Designing a minibinder against NADH-quinone oxidoreductase subunit C

The target is NADH-quinone oxidoreductase subunit C from Chloroflexota.

Target sequence: MVENNNNGDKSPEEMVTLDEKGQFLEQTVPGLLSSYEIEIGRSSDTLALIIDPKDLLGIFNILKHDSQTYFDFLVCISVVDYIEYIQIVYHLLSTTKQHKLVVKADLDAGQPSISSLTSLWLGADWYEREGHDLFGVWFEGHPNLEPLLLYEGFEGHPGLKSYPLPEYKEW

Starting binder sequence: DERIELILDYLKEVWKEKGISEDDAEEAVEAFKEFLEQYKKGEKVTPRDLYDRLKDKNFSKSDLDSAFINLIEFLSQ

Predicted complex (target, then binder):
Amino acid sequence: MVENNNNGDKSPEEMVTLDEKGQFLEQTVPGLLSSYEIEIGRSSDTLALIIDPKDLLGIFNILKHDSQTYFDFLVCISVVDYIEYIQIVYHLLSTTKQHKLVVKADLDAGQPSISSLTSLWLGADWYEREGHDLFGVWFEGHPNLEPLLLYEGFEGHPGLKSYPLPEYKEW
Amino acid sequence: DERIELILDYLKEVWKEKGISEDDAEEAVEAFKEFLEQYKKGEKVTPRDLYDRLKDKNFSKSDLDSAFINLIEFLSQ
């Protein structure tokens, strides 16, 4: 029997070493979240968690406020349509600890819903509106799931602190 | 300043994972840096200039708008 499988797998994702901060998170996060069922993985060179959507607020509250993680900034939210389910991908950053984390949640495609993160990060607002508009995801507790029309009026307001929304053609 | 660099570096990684080329993602990072520096100085910053610079790159309109507003809100804290 040929034993040497040579492992011809050259996939960089499985062989990428987490940096020092990612290694700290890999050693620390499972203990912090031990009361939850989570799956640990990687997204490129970044530690990733796969979680049950119902645990979103409990997990993210810990990730934001625990002194070892202190994820003070939500970088973005991406929505991926896999037809049979919808996956929400959250990118978290601690601007003070200088570490990053990916969190994924799979939603039922028939009635995709999950709690809004606007109570934890103001920046979730616009990304959640985008996910609702493009993919029909309902973000429970979001203060306003209207289209992004309100930014068209910002051109007439104080421009120093306002972002005037350009008019784009829909792609 | 260091925090903005970290955020933009992470956004660049995310954009590349979505299929944006390295060159286009780097150009977007530079455009965002320039506009955010102008915003911090109290200069009028319009999304038209960001859009004009990036409109021929393969970015989603909504992703650019969401990222820009998120960063402006971060600077306003």

All structures and outcomes here are computed, and none has been confirmed by experiment.

Design 1. Once I7G and E43M are made, the binder is predicted to grip the target about as tightly as the starting sequence, which remains the parent. In helix 1, Ile7 lies against the target's Phe73, Leu93 and Thr95, whereas glycine only grazes that area. Loop position 43 has no lasting contact either way. The binder repositions and its Ser66 gains a hydrogen bond to the backbone of target Trp126, perhaps offsetting the lost packing.

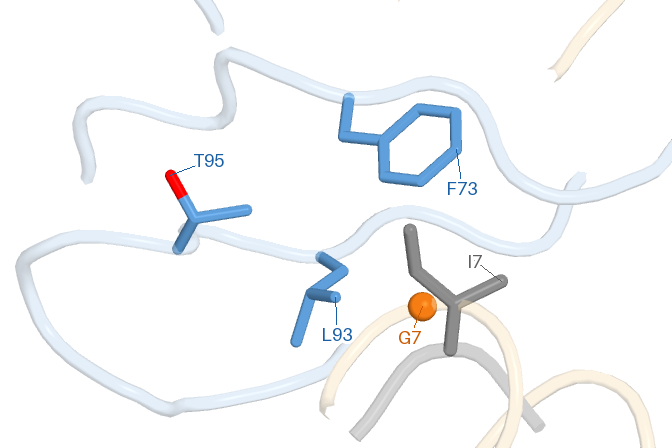
I7G beside target Phe73, Leu93 and Thr95, with the old side chain in gray, the new in orange and the target's residues in blue. Only one of the repeated predictions is pictured each time, with dashes for its possible hydrogen bonds; the discussion ignores those that don't recur across predictions.

Design 2. F68N is likely a wash, so the parent sequence stays. Neither side chain at this helix 4 position engages the target steadily, which may explain why trading an aromatic ring for an amide matters so little.

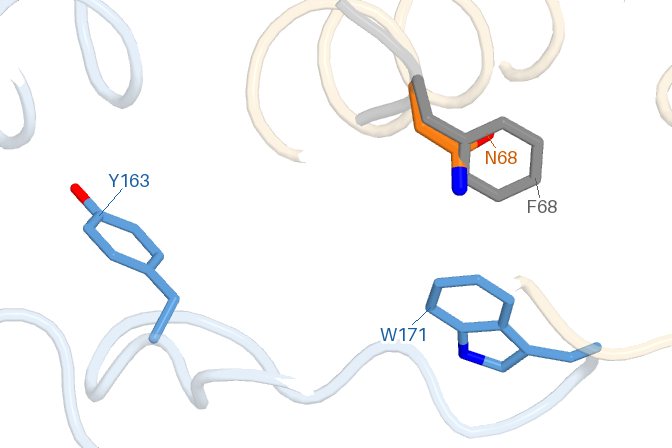
F68N with target Tyr163 and Trp171.

Design 3. Judged against the parent sequence, the I72W variant's predicted hold is looser, and the swap is dropped. Ile72 in helix 4 has no stable target contact, while tryptophan reaches the target's Leu165. The binder also moves, so accommodating the large ring may cost more than the contact returns.

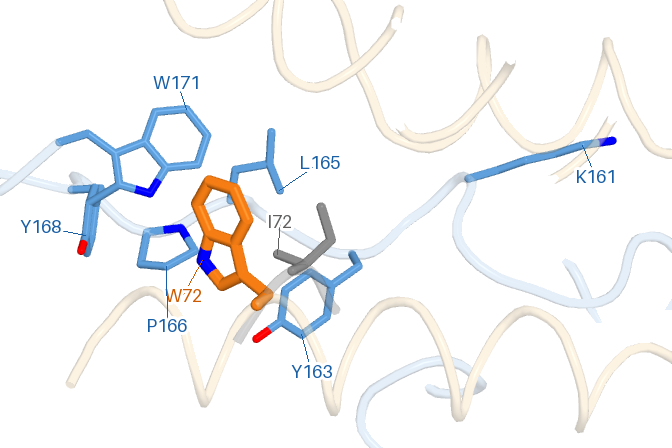
I72W with target Lys161, Tyr163, Leu165, Pro166, Tyr168 and Trp171.

Design 4. For predicted binding, L11P with V14Q is severely detrimental, and both are discarded. In the parent's helix 1, Leu11 covers the target's Val75, and Val14 meets its Cys76 and His91. The variant has no reliably modelled placement. Proline disrupts helices and glutamine makes a greasy contact polar, so either could be responsible.

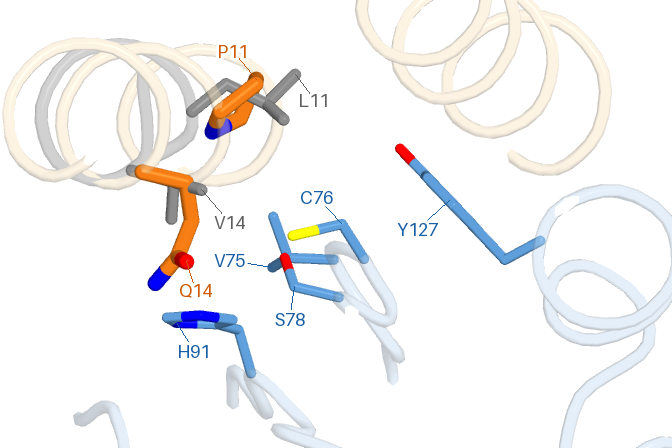
L11P and V14Q, laid onto the earlier design's pose, with target Val75, Cys76, Ser78, His91 and Tyr127.

Design 5. N58Y against the parent sequence is a predicted tie, and the parent stands. This loop position makes no persistent target contact as either residue. The binder's Glu73 picks up a hydrogen bond to the backbone of target Gly123, without evident benefit.

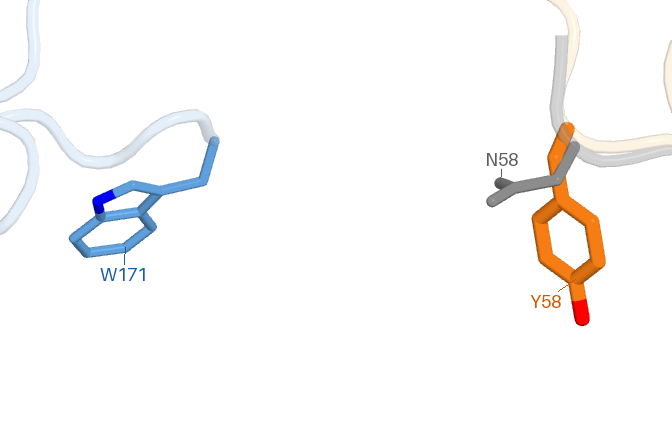
N58Y with target Trp171.

Design 6. With Y10L and N70M, the binder is expected to grip far more loosely than the parent sequence, which is retained. Its Tyr10 rests on the target's Val75, His91 and Lys100, hydrogen-bonding to His91. Its Asn70, in helix 4, touches target Phe73 and Gly123 and hydrogen-bonds to the Leu74 backbone. Neither replacement can reproduce those bonds, but the variant's placement is too uncertain to show which loss matters.

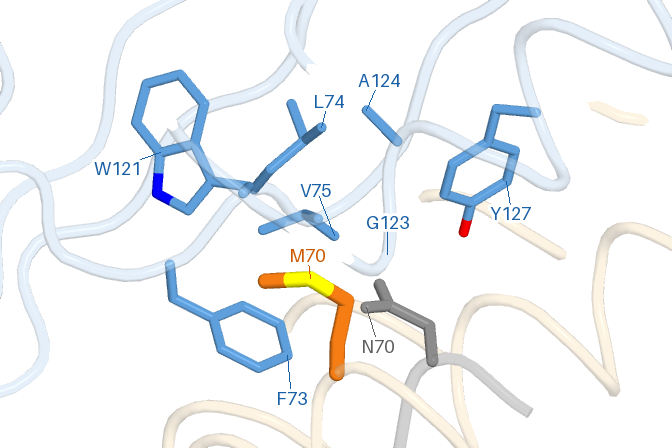
N70M with target Phe73, Leu74, Val75, Trp121, Gly123, Ala124 and Tyr127.

Design 7. V14I is likely an improvement, and this design becomes the parent sequence. Isoleucine meets the same target residues as valine, Cys76 and His91. Its extra carbon may fill the space better while keeping the contact nonpolar, although the contacts alone do not explain the gain.

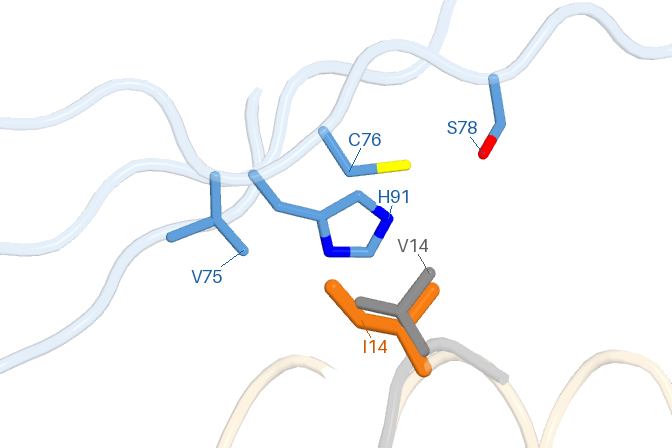
V14I with target Val75, Cys76, Ser78 and His91.

Design 8. With L6A, S66G and I69T, the computed hold is firmer than the parent's, and all three carry forward. Ala6 only brushes the target's Leu93 and Gln98, where leucine made fuller contact. In helix 4, Gly66 gives up serine's hydrogen bond to target Glu130 and most of its contact with Trp126 and Tyr127. Ile69 touched only target Trp126; threonine hydrogen-bonds to it and also reaches Leu122 and Gly123. Smaller side chains may let the helix settle closer, but no swap can be credited individually.

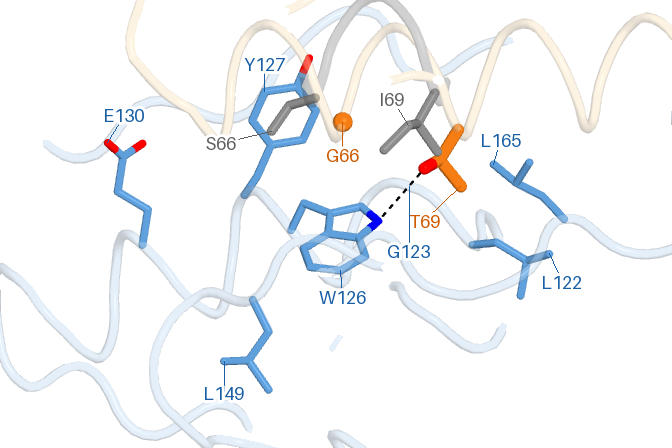
I69T and S66G with target Leu122, Gly123, Trp126, Tyr127, Glu130, Leu149 and Leu165.

Design 9. As far as modelled binding goes, R3V with I7V is highly detrimental, so neither is kept. Position 3 still touches the target's Thr95. Val7 retains target Phe73 but loses Leu93 and Thr95, and the binder's Ile14, Thr69 and Glu73 also shed contacts. Since glycine at position 7 was tolerated in design 1, lost bulk alone is an incomplete explanation.

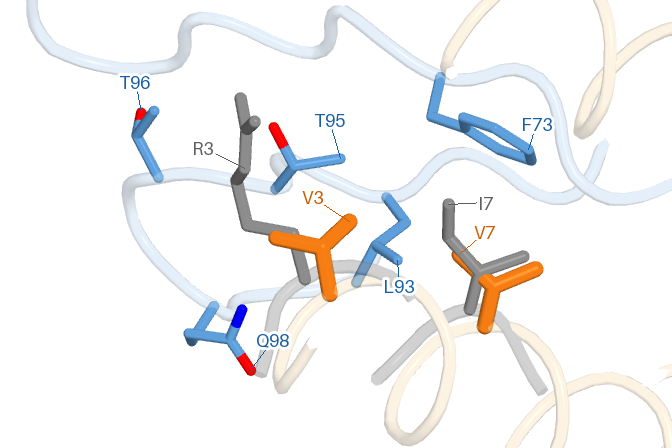
R3V and I7V with target Phe73, Leu93, Thr95, Thr96 and Gln98.

Design 10. Comparing R48E plus S60R with the parent sequence, the predicted advantage goes to the variant, which becomes the new parent. In helix 3, Arg48 skims the target's Tyr168 and Trp171, and glutamate has no steady partner. In the loop, Ser60 hardly reaches target Glu130, whereas arginine lies against it and forms a salt bridge. That charge pairing plausibly helps, though the swaps are not tested apart.

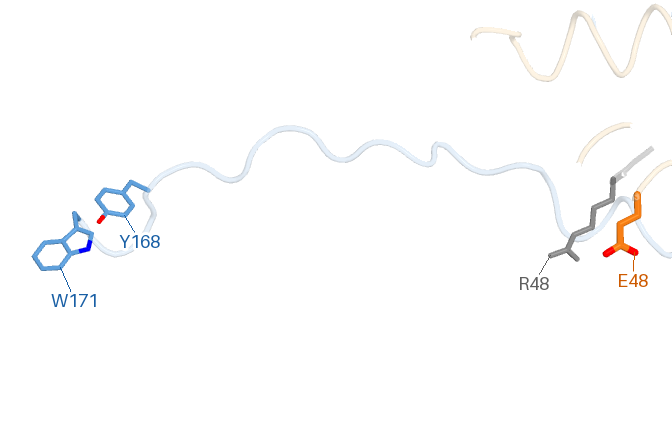
R48E with target Tyr168 and Trp171.

Design 11. Once N70F is made, the modelled grip is much looser, and the parent keeps Asn70. Asparagine hydrogen-bonds to the backbone of the target's Leu74 and Gly123. Phenylalanine touches more of the target, including Val75, Ala124 and Tyr127, but makes neither bond. This single swap suggests that the site needs a compact polar group to satisfy its backbone, which also fits design 6.

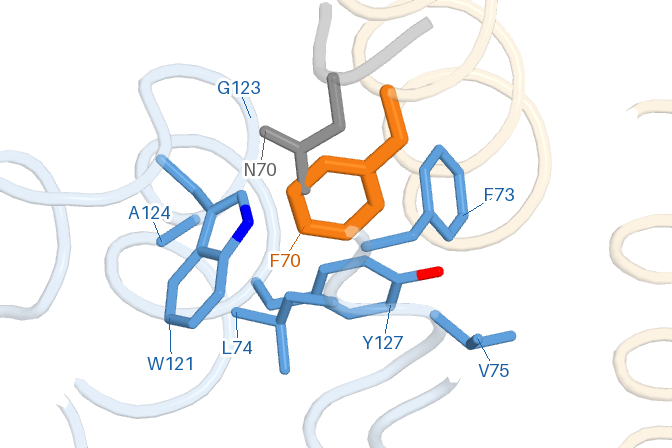
N70F with target Phe73, Leu74, Val75, Trp121, Gly123, Ala124 and Tyr127.

Design 12. K61Y is likely a major setback and is left behind. Lys61, early in helix 4, leans on the target's His157. Tyrosine loses that contact and only grazes target Trp126 as the binder shifts. A stiff, uncharged ring may suit this spot less than flexible lysine, but the contacts hardly account for so large a drop.

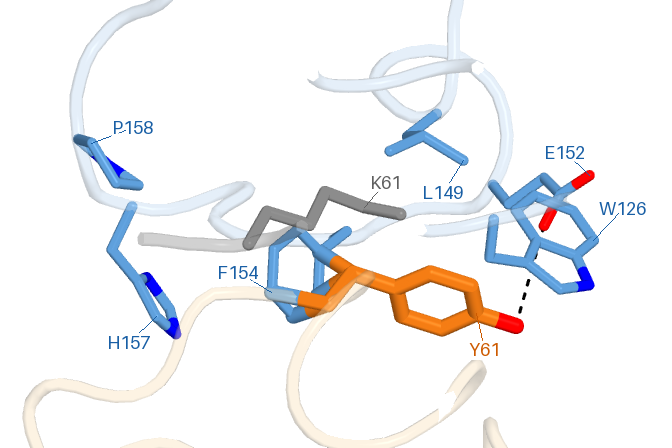
K61Y with target Trp126, Leu149, Glu152, Phe154, His157 and Pro158.

Design 13. Judged against the parent sequence, the variant with I7V and E73P has a far looser predicted hold and is set aside. Val7 keeps the target's Phe73 and Leu93 but misses Thr95. The binder's Glu73 lies against target Leu122 and hydrogen-bonds to its backbone; proline does neither and may distort helix 4, where several other contacts disappear. Both designs containing I7V fare badly, yet neither isolates it.

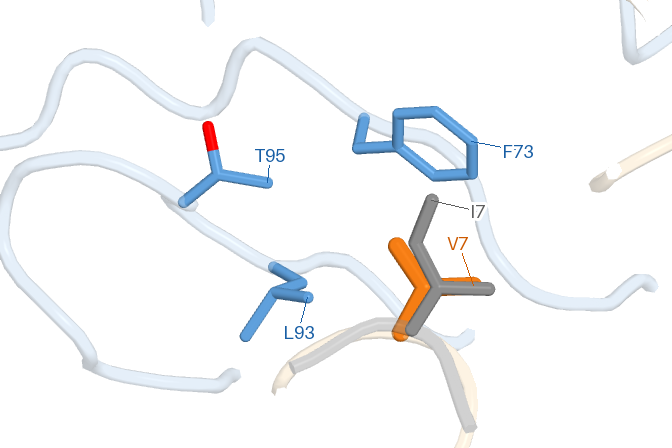
I7V with target Phe73, Leu93 and Thr95, the old binder laid onto the new pose.

Design 14. For predicted binding, Y10E with P47L is beneficial, and both enter the parent sequence. Glu10 gives up tyrosine's contacts with the target's His91 and Leu93, but stays on Val75 and forms a salt bridge with Lys100. In helix 3, Pro47 has no steady contact in the parent, while leucine reaches target Trp126. Either the charge pair or the nonpolar contact could supply the gain.

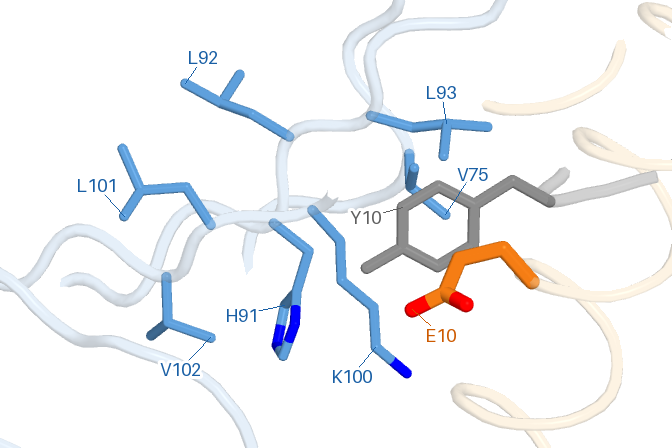
Y10E with target Val75, His91, Leu92, Leu93, Lys100, Leu101 and Val102.

Design 15. D65F against the parent sequence is a computed tie, so Asp65 stays. Both side chains rest against the target's Trp126 from helix 4. An aromatic neighbor might seem better suited to tryptophan, but the ring finds no additional partner.

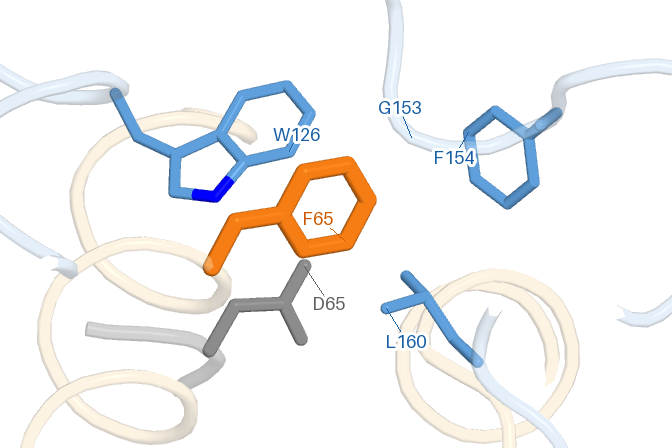
D65F with target Trp126, Gly153, Phe154 and Leu160.

Design 16. After Y39F and F74Y, the binder is expected to grip much more loosely than the parent sequence, and neither swap is adopted. Phe39 in helix 2 gains a contact with the target's Tyr168 that tyrosine lacked. Tyr74 in helix 4 touches target Phe73 and Thr95, just as phenylalanine did. The contacts leave the loss unexplained, though burying an unpaired hydroxyl at position 74 is one possibility.

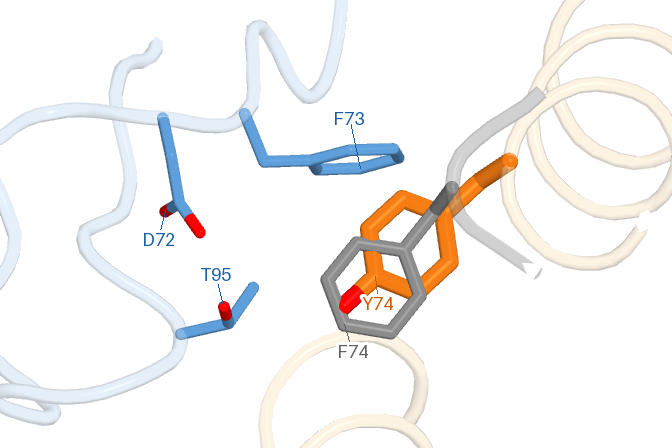
F74Y with target Asp72, Phe73 and Thr95.

Design 17. E48L is likely a setback, leaving the parent unchanged. Neither residue holds a steady target contact, but the neighboring Leu47 loses touch with target Trp126. The effect may therefore be indirect, through the seating of helix 3.

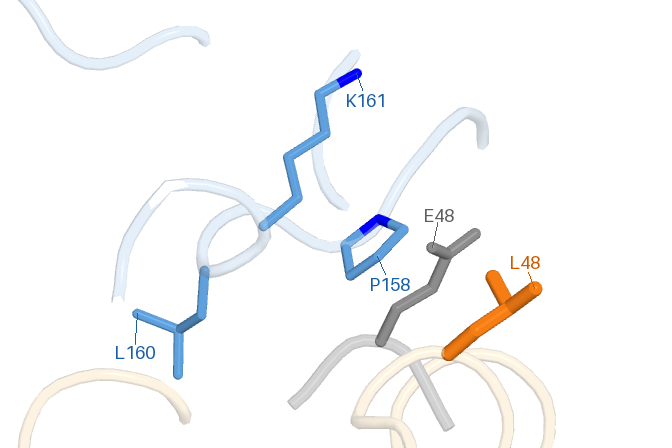
E48L with target Pro158, Leu160 and Lys161.

The best overall is design 14, predicted to bind far better than the start and with a confidently modelled interface. It carries L6A, Y10E, V14I, P47L, R48E, S60R, S66G and I69T.

Final binder sequence: DERIEAILDELKEIWKEKGISEDDAEEAVEAFKEFLEQYKKGEKVTLEDLYDRLKDKNFRKSDLDGAFTNLIEFLSQ

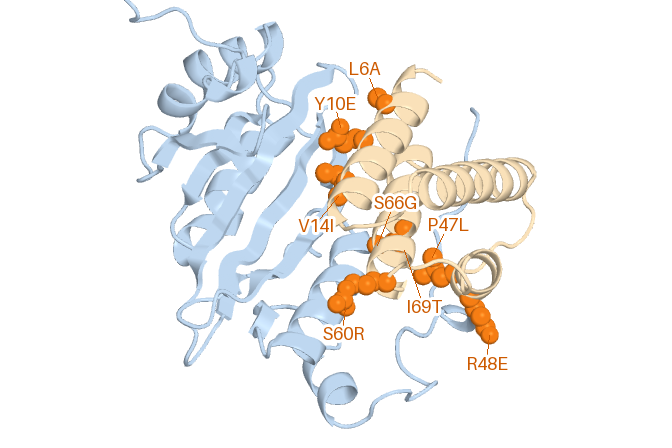
The final complex, with the target in pale blue, the binder in pale orange and side chains that differ from the start as orange spheres.

The predictions favor a binder that covers the target's strands with nonpolar side chains: Ile7 and Phe74 around target Phe73 and Thr95, Leu11 on Val75, and Ile14 on Val75, Cys76 and His91. Along the target's helical surface, they favor compact polar residues in helix 4, with Asn70 bonding to the backbone of target Leu74 and Gly123, and Thr69 to Trp126. The binder's Glu73 bonds to the backbone of target Leu122, and its Leu47 adds nonpolar cover for target Trp126. Complementary charges complete the interface, Glu10 facing target Lys100 and Arg60 facing target Glu130, although these, like Thr69 and Leu47, arrive only alongside other swaps.

The predictions disfavor aromatic replacements at binder positions 61, 70 and 72, leucine at 48 and, less certainly, valine at 7, tyrosine at 74 and proline within helices 1 and 4. Above all, they favor keeping hydrogen bonds to the target's backbone over simply touching more of its surface.